Side-chain swaps in an antibody Fv against ribosomal protein uS9

Target, small ribosomal subunit protein uS9 from Bacillota: MAQVQYSGTGRRKNAVARVRLVPGTGKITVNNKDVEEYIPHADLRLVINQPFGVTETAGSYDVMVNVNGGGYAGQAGAIRHGISRALLEVDPDFRAPLKRAGLLTRDSRMVERKKPGLKKARKASQFSKR

Starting Fv, with its heavy (H:) and light (L:) chains each numbered sequentially: VH: QVQLQQSGPRLVRPSQTLSLTCAISGDSMTSTSTMWSWIRQSPSRGLEWLGRTLYKGFFKNDYAVSVKSRITVNPDTSRNQFTLQLNSVTPEDTALYYCARRRFSKDGSGFNYWGQGTLVTVSS VL: QSALTQPASVSGSPGQSITISCTGTSSDVVILLTLTWYQQHPDKAPKVLLYYVDLRASGVSSRFSGSKSGNTASLTISGLQAEDQADYHCSSFVFDATYVFGGGTKLTVL

The two are predicted to dock like this:
Amino acid sequence: MAQVQYSGTGRRKNAVARVRLVPGTGKITVNNKDVEEYIPHADLRLVINQPFGVTETAGSYDVMVNVNGGGYAGQAGAIRHGISRALLEVDPDFRAPLKRAGLLTRDSRMVERKKPGLKKARKASQFSKR
Amino acid sequence: QVQLQQSGPRLVRPSQTLSLTCAISGDSMTSTSTMWSWIRQSPSRGLEWLGRTLYKGFFKNDYAVSVKSRITVNPDTSRNQFTLQLNSVTPEDTALYYCARRRFSKDGSGFNYWGQGTLVTVSS
Amino acid sequence: QSALTQPASVSGSPGQSITISCTGTSSDVVILLTLTWYQQHPDKAPKVLLYYVDLRASGVSSRFSGSKSGNTASLTISGLQAEDQADYHCSSFVFDATYVFGGGTKLTVL
Repeated sequence: MAQVQYSGTGRRKNAVARVRLVPGTGKITVNNKDVEEYIPHADLRLVINQPFGVTETAGSYDVMVNVNGGGYAGQAGAIRHGISRALLEVDPDFRAPLKRAGLLTRDSRMVERKKPGLKKARKASQFSKR
Repeated sequence: QVQLQQSGPRLVRPSQTLSLTCAISGDSMTSTSTMWSWIRQSPSRGLEWLGRTLYKGFFKNDYAVSVKSRITVNPDTSRNQFTLQLNSVTPEDTALYYCARRRFSKDGSGFNYWGQGTLVTVSS
Repeated sequence: QSALTQPASVSGSPGQSITISCTGTSSDVVILLTLTWYQQHPDKAPKVLLYYVDLRASGVSSRFSGSKSGNTASLTISGLQAEDQADYHCSSFVFDATYVFGGGTKLTVL
């Protein structure tokens, strides 16, 4: 029983990430470990998730990554790049938002607009307005 | 051309369940990268996104934190429609309710098709 | 607090340019990059004006333009016309798979 998979290879400096996406709940596994265990830096986990924000698909896919080379920051960039390329297999219309955000190149040119790896994304916990 | 037609009661008593339906023509509930949402609007809170359903081999639902414990969005592919259920309503749930479609396409992005709106009053 | 803050109202005379701001309370670039502006006339559903901060939706006049500086996006309407009198909303997708809207801005054309 084969499941639909989407794949992409990402690179950043010496890091290479082989990424697979399957429909799921947003779980990210890196080298057979949960992403929070593998990359303990919250800012780098935000970097990894940027493609899902830009395509508005957060929480829709589980991610399995095999990554080698580089340090945590290089690997996070490679994973982000691989996720972005895999998302093009999900929907070709994602190319425009991913390209505009600089996520389809291995050197992100959109880093200067915001530095998402430095702060957590704001939770949508809103006070009641009813 | 895509059209979203809303239906459902306009008056709901406190503690009851608000239930609205959005029927889709000119598109399919299972269109790729298409997100089907409920959004409400009130004078005091403005526009509020409540939740969505989207298809990617199966339907996945996401809900706003403020209503997550009370909301369900149900896709119905056989009737090409989706429903909102909001349980245990209070007068603060009085609002104009919209269904809306969002997807990425050559024509742009954002919530680009909206239902006609349903003003729901929650009162005794 | 709302993730997106807008002024409650702005006004201008025909022919002038006005700007409506939308400020994120988060420094998350993803939130502001997905920023979308809507125009809403009375008794109508919102209509997309701009998406991805500054791209105009099909059929939208070049008098509407968008920009972003730091944590603030701006909608500028040049050559203000009577029919521009409406409510304007910004919105963005946020990391936890939700959408947020600004509080809305009522534009009055004098």

Every structure and outcome here reflects a computational prediction of the interface, and none was measured in a laboratory.

1. The first mutant combined L:serine 26 to phenylalanine with L:alanine 97 to methionine. L:Ser26 had no lasting contact with the target, while L:Ala97 in CDR-L3 lay against target Ala58. The mutant was predicted to bind about as well as the starting design, which remained the baseline. L:Phe26 found no partner either, L:Met97 met target Gly59 in a shifted pose, and H:Lys56 gained a salt bridge to target Asp91. The added bulk apparently rearranged contacts without net benefit.

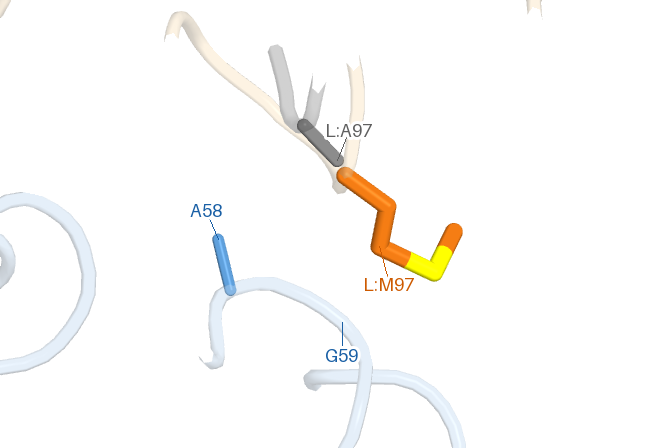
L:alanine 97 to methionine beside target Ala58 and Gly59, with the old side chain gray, the new one orange and target residues blue. Throughout, dashed lines are the polar contacts of just the one model drawn; the description keeps to bonds found in a majority of the models.

2. H:phenylalanine 58 to tyrosine added a hydroxyl to a CDR-H2 ring that rested on target Pro23. With this swap, predicted binding ended up much like that of the baseline, which was kept. The pose moved and H:Tyr58 held no steady contact, suggesting that the ring's contact with the proline contributed little.

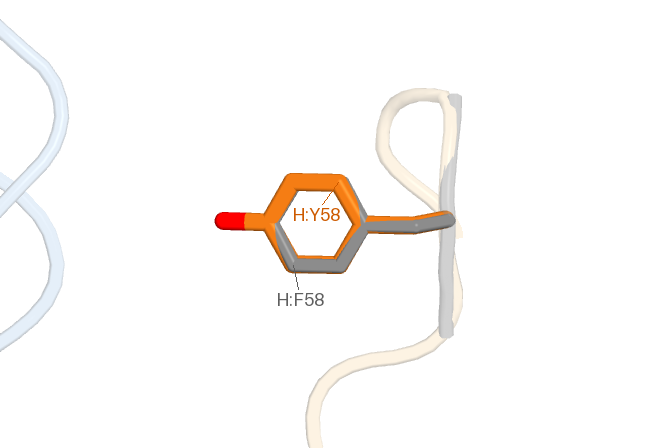
H:phenylalanine 58 to tyrosine, with the old binder overlaid on the new pose and no target residue near enough to draw.

3. L:phenylalanine 93 to asparagine replaced a CDR-L3 ring that covered target Gly53, Glu56 and Ala58. In the prediction, the mutant seemed to bind about as strongly as the baseline, and the phenylalanine stayed. L:Asn93 still touched target Glu56 and hydrogen-bonded to the backbone of target Gly53, while the pose shifted and L:Phe95 left target Leu46. The new hydrogen bond may have offset the lost nonpolar surface.

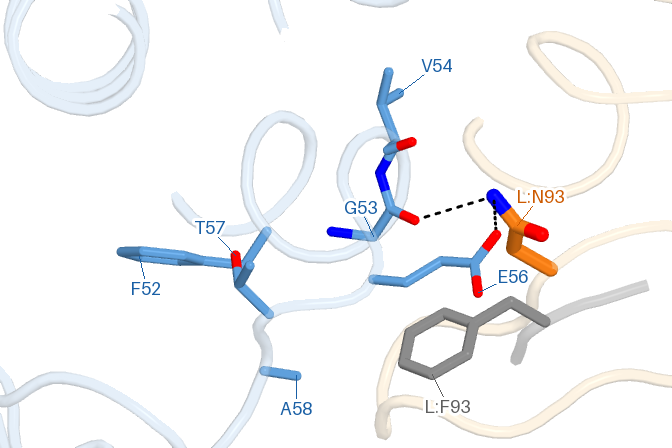
L:phenylalanine 93 to asparagine, with target Gly53, Glu56, Ala58 and their neighbors.

4. H:phenylalanine 104 to isoleucine altered a CDR-H3 residue seated among target Thr55, Glu56, Asp93, Phe94 and Pro97. The mutant was predicted to bind the target better and became the baseline. H:Ile104 kept these partners except target Asp93. As the pose adjusted, L:Val30 parted from target Gln50 and L:Phe95 from target Leu46. Since contacts were lost, the gain probably came from fit, with a compact branched side chain settling against these helices more easily than a ring.

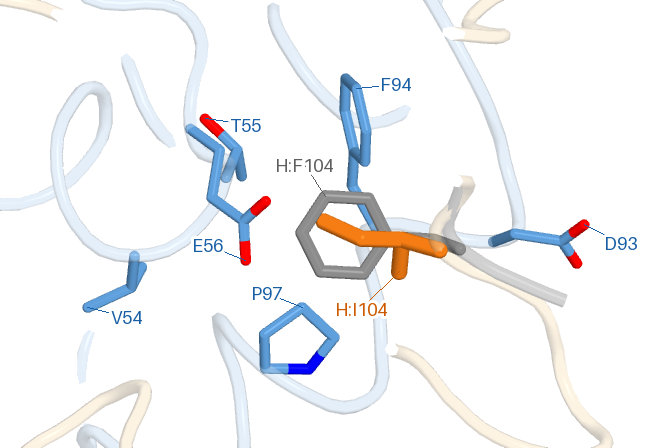
H:phenylalanine 104 to isoleucine among target Val54, Thr55, Glu56, Asp93, Phe94 and Pro97.

5. L:threonine 34 to leucine enlarged a CDR-L1 residue that leaned on target Val54. The swap left the Fv a weaker predicted binder and was dropped. L:Leu34 still reached target Val54, but neighboring L:Leu33 no longer did. A wholly nonpolar side chain may suit this spot less well than one able to hydrogen-bond, although the contacts did not establish that.

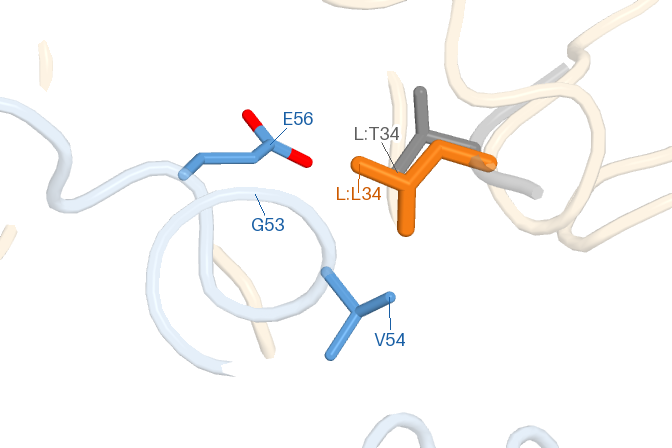
L:threonine 34 to leucine near target Gly53, Val54 and Glu56.

6. L:phenylalanine 93 to arginine put a positive charge where the ring met target Gly53, Glu56 and Ala58. As modelled, the mutant seemed to bind far less strongly than the baseline, and it was set aside. The Fv could not be placed with confidence, so no new contacts could be assigned. Plausibly, a long charged chain could not lie against this patch as the flat ring had, even with a glutamate nearby.

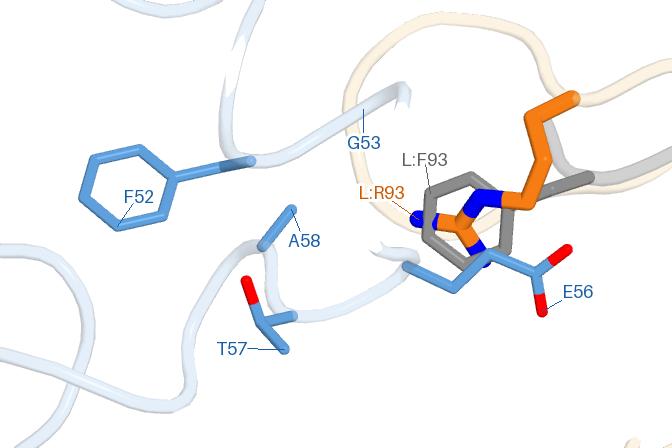
L:phenylalanine 93 to arginine, with target Phe52, Gly53, Glu56, Thr57 and Ala58.

7. L:phenylalanine 93 to lysine exchanged the same ring, over target Gly53, Glu56 and Ala58, for a flexible chain ending in an amine. The mutant was predicted to bind far worse, and the baseline stood. Again no reliable pose emerged. Length and flexibility may have been the trouble, perhaps compounded by the cost of stripping water from a charged group.

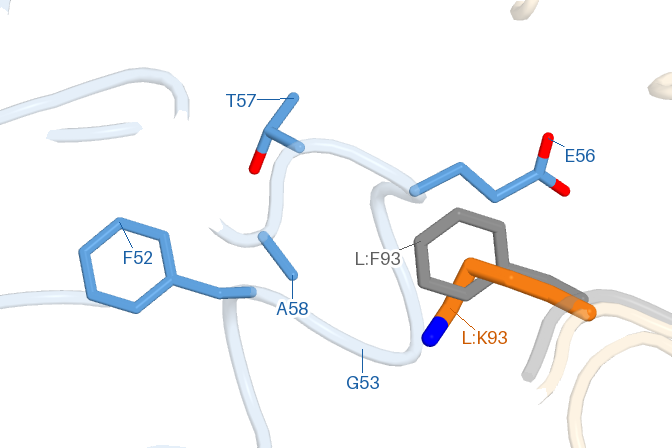
L:phenylalanine 93 to lysine, overlaid on the earlier design's pose beside target Phe52, Gly53, Glu56, Thr57 and Ala58.

8. L:phenylalanine 95 to leucine trimmed a CDR-L3 residue that, in this baseline, touched target Asn49 and Gly53. With the swap, the Fv ended up a stronger predicted binder and became the new baseline. L:Leu95 retained only the contact with target Asn49. No added interaction explained the gain, though a smaller nonpolar group may have sat more comfortably against the helix.

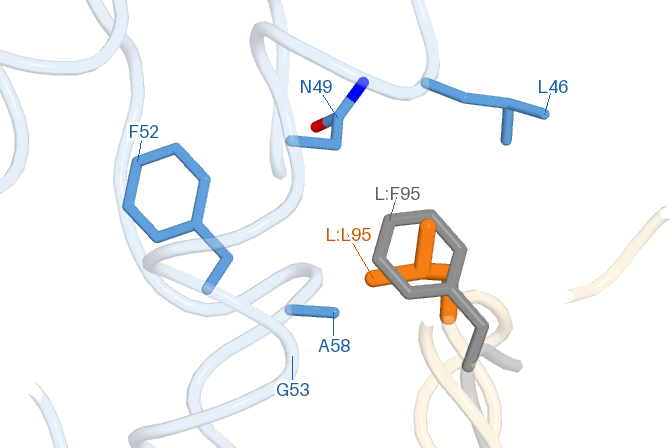
L:phenylalanine 95 to leucine beside target Leu46, Asn49, Phe52, Gly53 and Ala58.

9. L:phenylalanine 93 to methionine offered an uncharged, flexible chain in place of the ring on target Gly53, Glu56 and Ala58. The mutant appeared in the prediction to bind far less strongly than the baseline and was not kept. L:Met93 touched only target Glu56. In the shifted pose, L:Leu33 reached target Ala101 and L:Leu95 reached target Leu46, but H:Lys56 lost target Ser60 and H:Phe58 lost target Pro23. Charge alone therefore could not explain this position. Shape probably mattered, since phenylalanine and asparagine both hold a flat group close to the backbone and both engaged target Gly53.

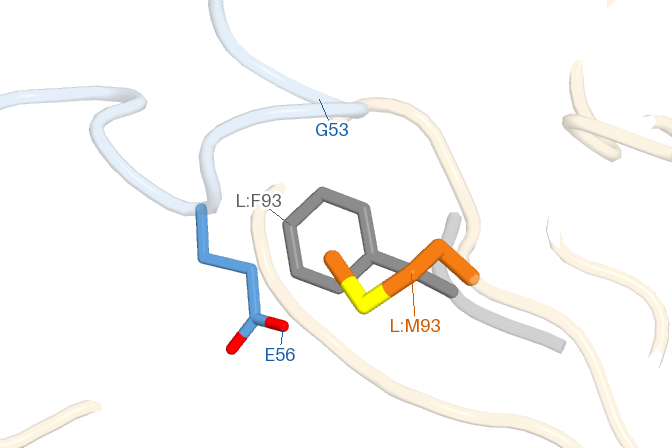
L:phenylalanine 93 to methionine near target Gly53 and Glu56, with the old binder overlaid on the new pose.

10. H:lysine 56 to isoleucine was paired with H:arginine 102 to leucine. H:Lys56 had touched target Ser60 and hydrogen-bonded to its backbone, while H:Arg102 had formed a salt bridge with target Glu56. The double mutant was predicted to bind better, and both swaps entered the baseline. H:Ile56 nestled against target Pro23, Ser60 and Tyr61, and H:Leu102 lay along target Glu56. In CDR-H1, H:Thr32 and the backbone of H:Ser33 gained hydrogen bonds to target Asp91. Nonpolar packing and these new bonds probably outweighed the lost polar interactions, but neither swap could be credited alone.

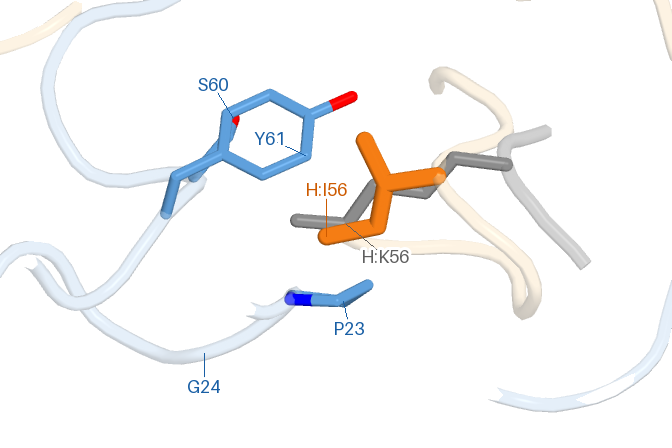
H:lysine 56 to isoleucine, with target Pro23, Gly24, Ser60 and Tyr61.

11. H:serine 33 to aspartate changed a residue that touched target Phe94 and hydrogen-bonded to target Asp91 through both backbone and side chain. The swap made the Fv a far weaker predicted binder, so the serine stayed. The Fv adopted a different pose, with H:Asp33 against target Ala42 and in a salt bridge with target Arg45. Replacing a hydrogen-bond donor with a negative charge likely repelled target Asp91 and disfavored the original arrangement.

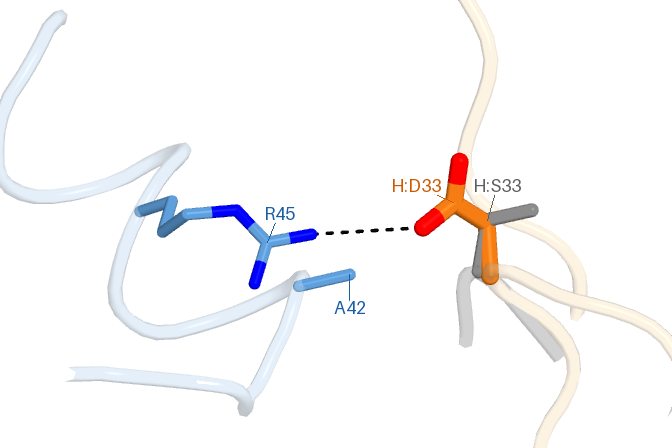
H:serine 33 to aspartate beside target Ala42 and Arg45, with the old binder overlaid on the new pose.

12. L:threonine 34 to histidine introduced a polar ring where the threonine now touched target Val54 and Glu56. The modelled mutant seemed to bind about as strongly as the baseline, which was retained. L:His34 contacted target Val54, and L:Leu33 lost its hold on that valine. The leucine mutant had shown the same loss, so that alone could not explain its decline. Polarity may have made histidine more acceptable, though the two swaps were made on different baselines.

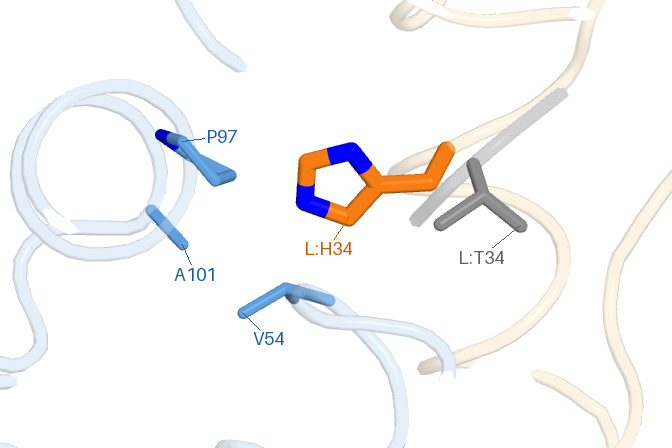
L:threonine 34 to histidine near target Val54, Pro97 and Ala101, with the old binder overlaid on the new pose.

13. H:arginine 52 to lysine preserved the charge of a CDR-H2 residue that hydrogen-bonded to the backbone of target Glu56. The mutant was computed to bind worse and was dropped. H:Lys52 had no persistent partner. H:Arg103 gained a salt bridge to target Asp91, but H:Thr32 and the backbone of H:Ser33 let go of that aspartate. Arginine's reach and hydrogen-bonding geometry seem to have supplied something that charge alone could not.

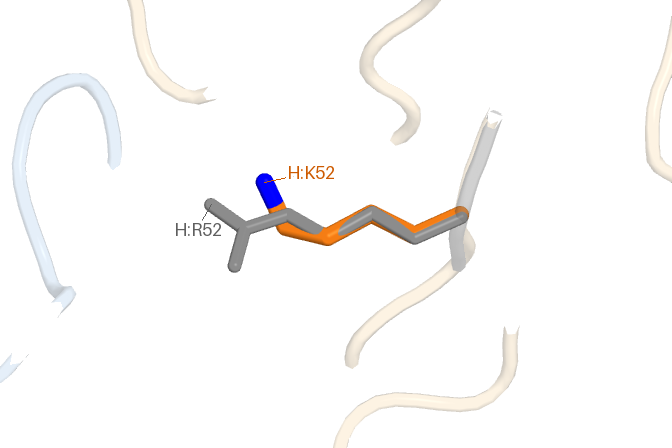
H:arginine 52 to lysine, with the old binder overlaid on the new pose and no target residue within drawing range.

14. L:tyrosine 52 to aspartate replaced a CDR-L2 residue that lay against target Pro97 and Arg100 and hydrogen-bonded to the backbone of target Val54. With this swap, predicted binding ended up far weaker, and the baseline was unchanged. L:Asp52 made no stable contact, even with target Arg100. The pose shifted, loosening CDR-H1 from target Asp91 and H:Lys60 from target Gly59. Aspartate was presumably too short to replace either the ring's surface or its hydroxyl.

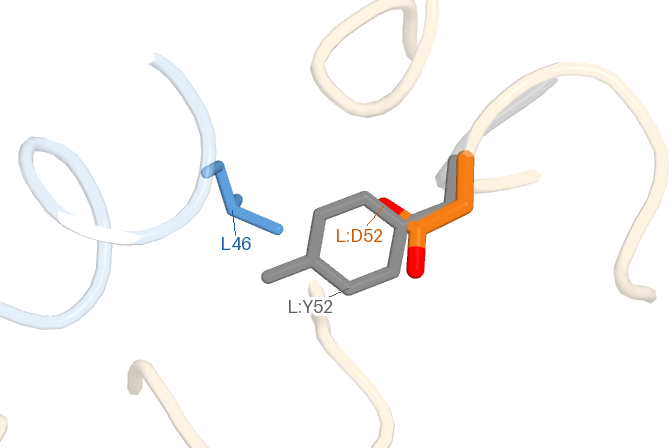
L:tyrosine 52 to aspartate, with target Leu46 drawn and the old binder overlaid on the new pose.

15. H:leucine 54 to tyrosine came together with H:arginine 103 to histidine. The old residues only grazed target Ser60 and Asp93, respectively. In the prediction, the mutant seemed to bind less strongly than the baseline, and neither swap was kept. H:Tyr54 hydrogen-bonded to target Ser60, and H:His103 still just brushed target Asp93. However, packing was lost between H:Thr32 and target Asp91, H:Met35 and target Glu56, and H:Lys60 and target Gly59. These losses may have outweighed the new bond, but could not be traced to either swap.

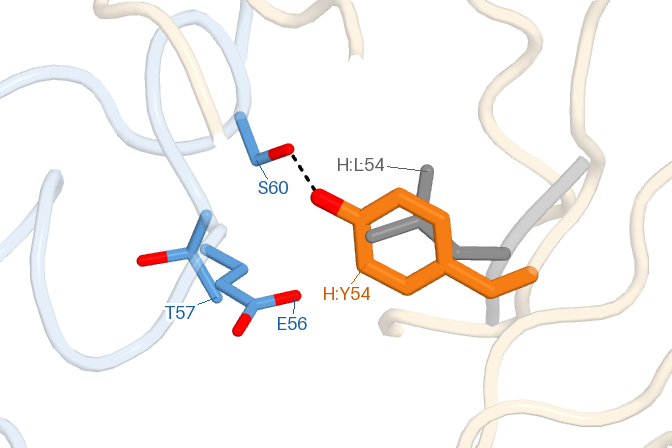
H:leucine 54 to tyrosine beside target Glu56, Thr57 and Ser60.

16. H:lysine 60 to arginine altered a CDR-H2 residue that ran along target Gly59 and Ser60 and hydrogen-bonded to the glycine's backbone. The mutant was predicted to bind about as well, so the lysine stayed. H:Arg60 preserved those contacts and added a hydrogen bond to target Ser60. That bond may have gained little over the bonds both groups could already make with water.

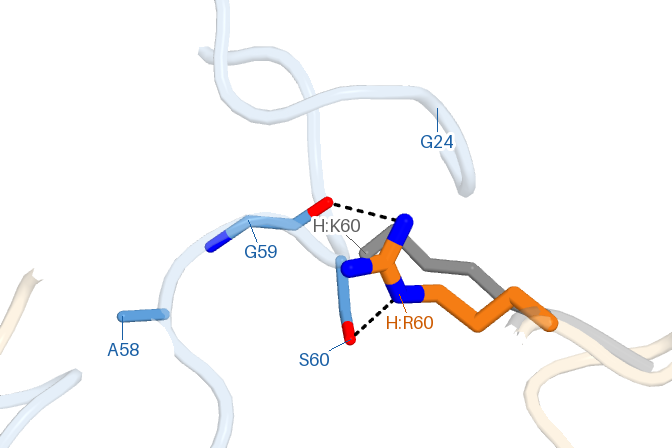
H:lysine 60 to arginine, with target Gly24, Ala58, Gly59 and Ser60.

The best design overall was mutant 10, which was predicted to bind far better than the start, with a confidently modelled interface. It carried H:lysine 56 to isoleucine, H:arginine 102 to leucine, H:phenylalanine 104 to isoleucine and L:phenylalanine 95 to leucine.

Its sequence: VH: QVQLQQSGPRLVRPSQTLSLTCAISGDSMTSTSTMWSWIRQSPSRGLEWLGRTLYIGFFKNDYAVSVKSRITVNPDTSRNQFTLQLNSVTPEDTALYYCARLRISKDGSGFNYWGQGTLVTVSS VL: QSALTQPASVSGSPGQSITISCTGTSSDVVILLTLTWYQQHPDKAPKVLLYYVDLRASGVSSRFSGSKSGNTASLTISGLQAEDQADYHCSSFVLDATYVFGGGTKLTVL

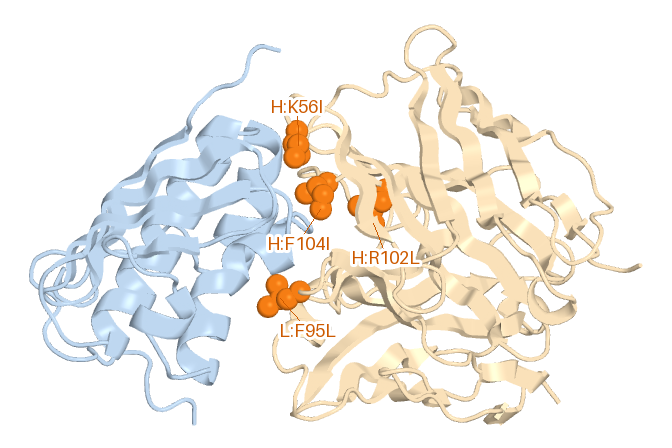
The whole final complex, with the target pale blue, the binder pale orange and side chains that differ from the start as orange spheres.

Against this target, the predictions favored medium-sized aliphatic side chains at several contacts. These were H:Ile104 against target Thr55, Glu56, Phe94 and Pro97, L:Leu95 against target Asn49, and, as a pair, H:Ile56 by target Pro23 and Tyr61 with H:Leu102 on target Glu56. They also favored keeping L:Tyr52 across target Val54, Pro97 and Arg100, and a flat group at L:93 over target Gly53, where asparagine matched phenylalanine in the starting design.

The favored polar contacts were specific: H:Arg52 reaching the backbone of target Glu56, and the small donor H:Ser33 facing target Asp91. The modelled interface also joined L:Tyr99 to target Glu56 and L:Asp54 to target Arg100, though neither position was varied. There was more latitude at H:58 (phenylalanine or tyrosine), H:60 (lysine or arginine) and L:34 (threonine or histidine). The predictions argued against long flexible chains at L:93, aspartate at H:33 or L:52, lysine at H:52, leucine at L:34, and tyrosine at H:54 combined with histidine at H:103.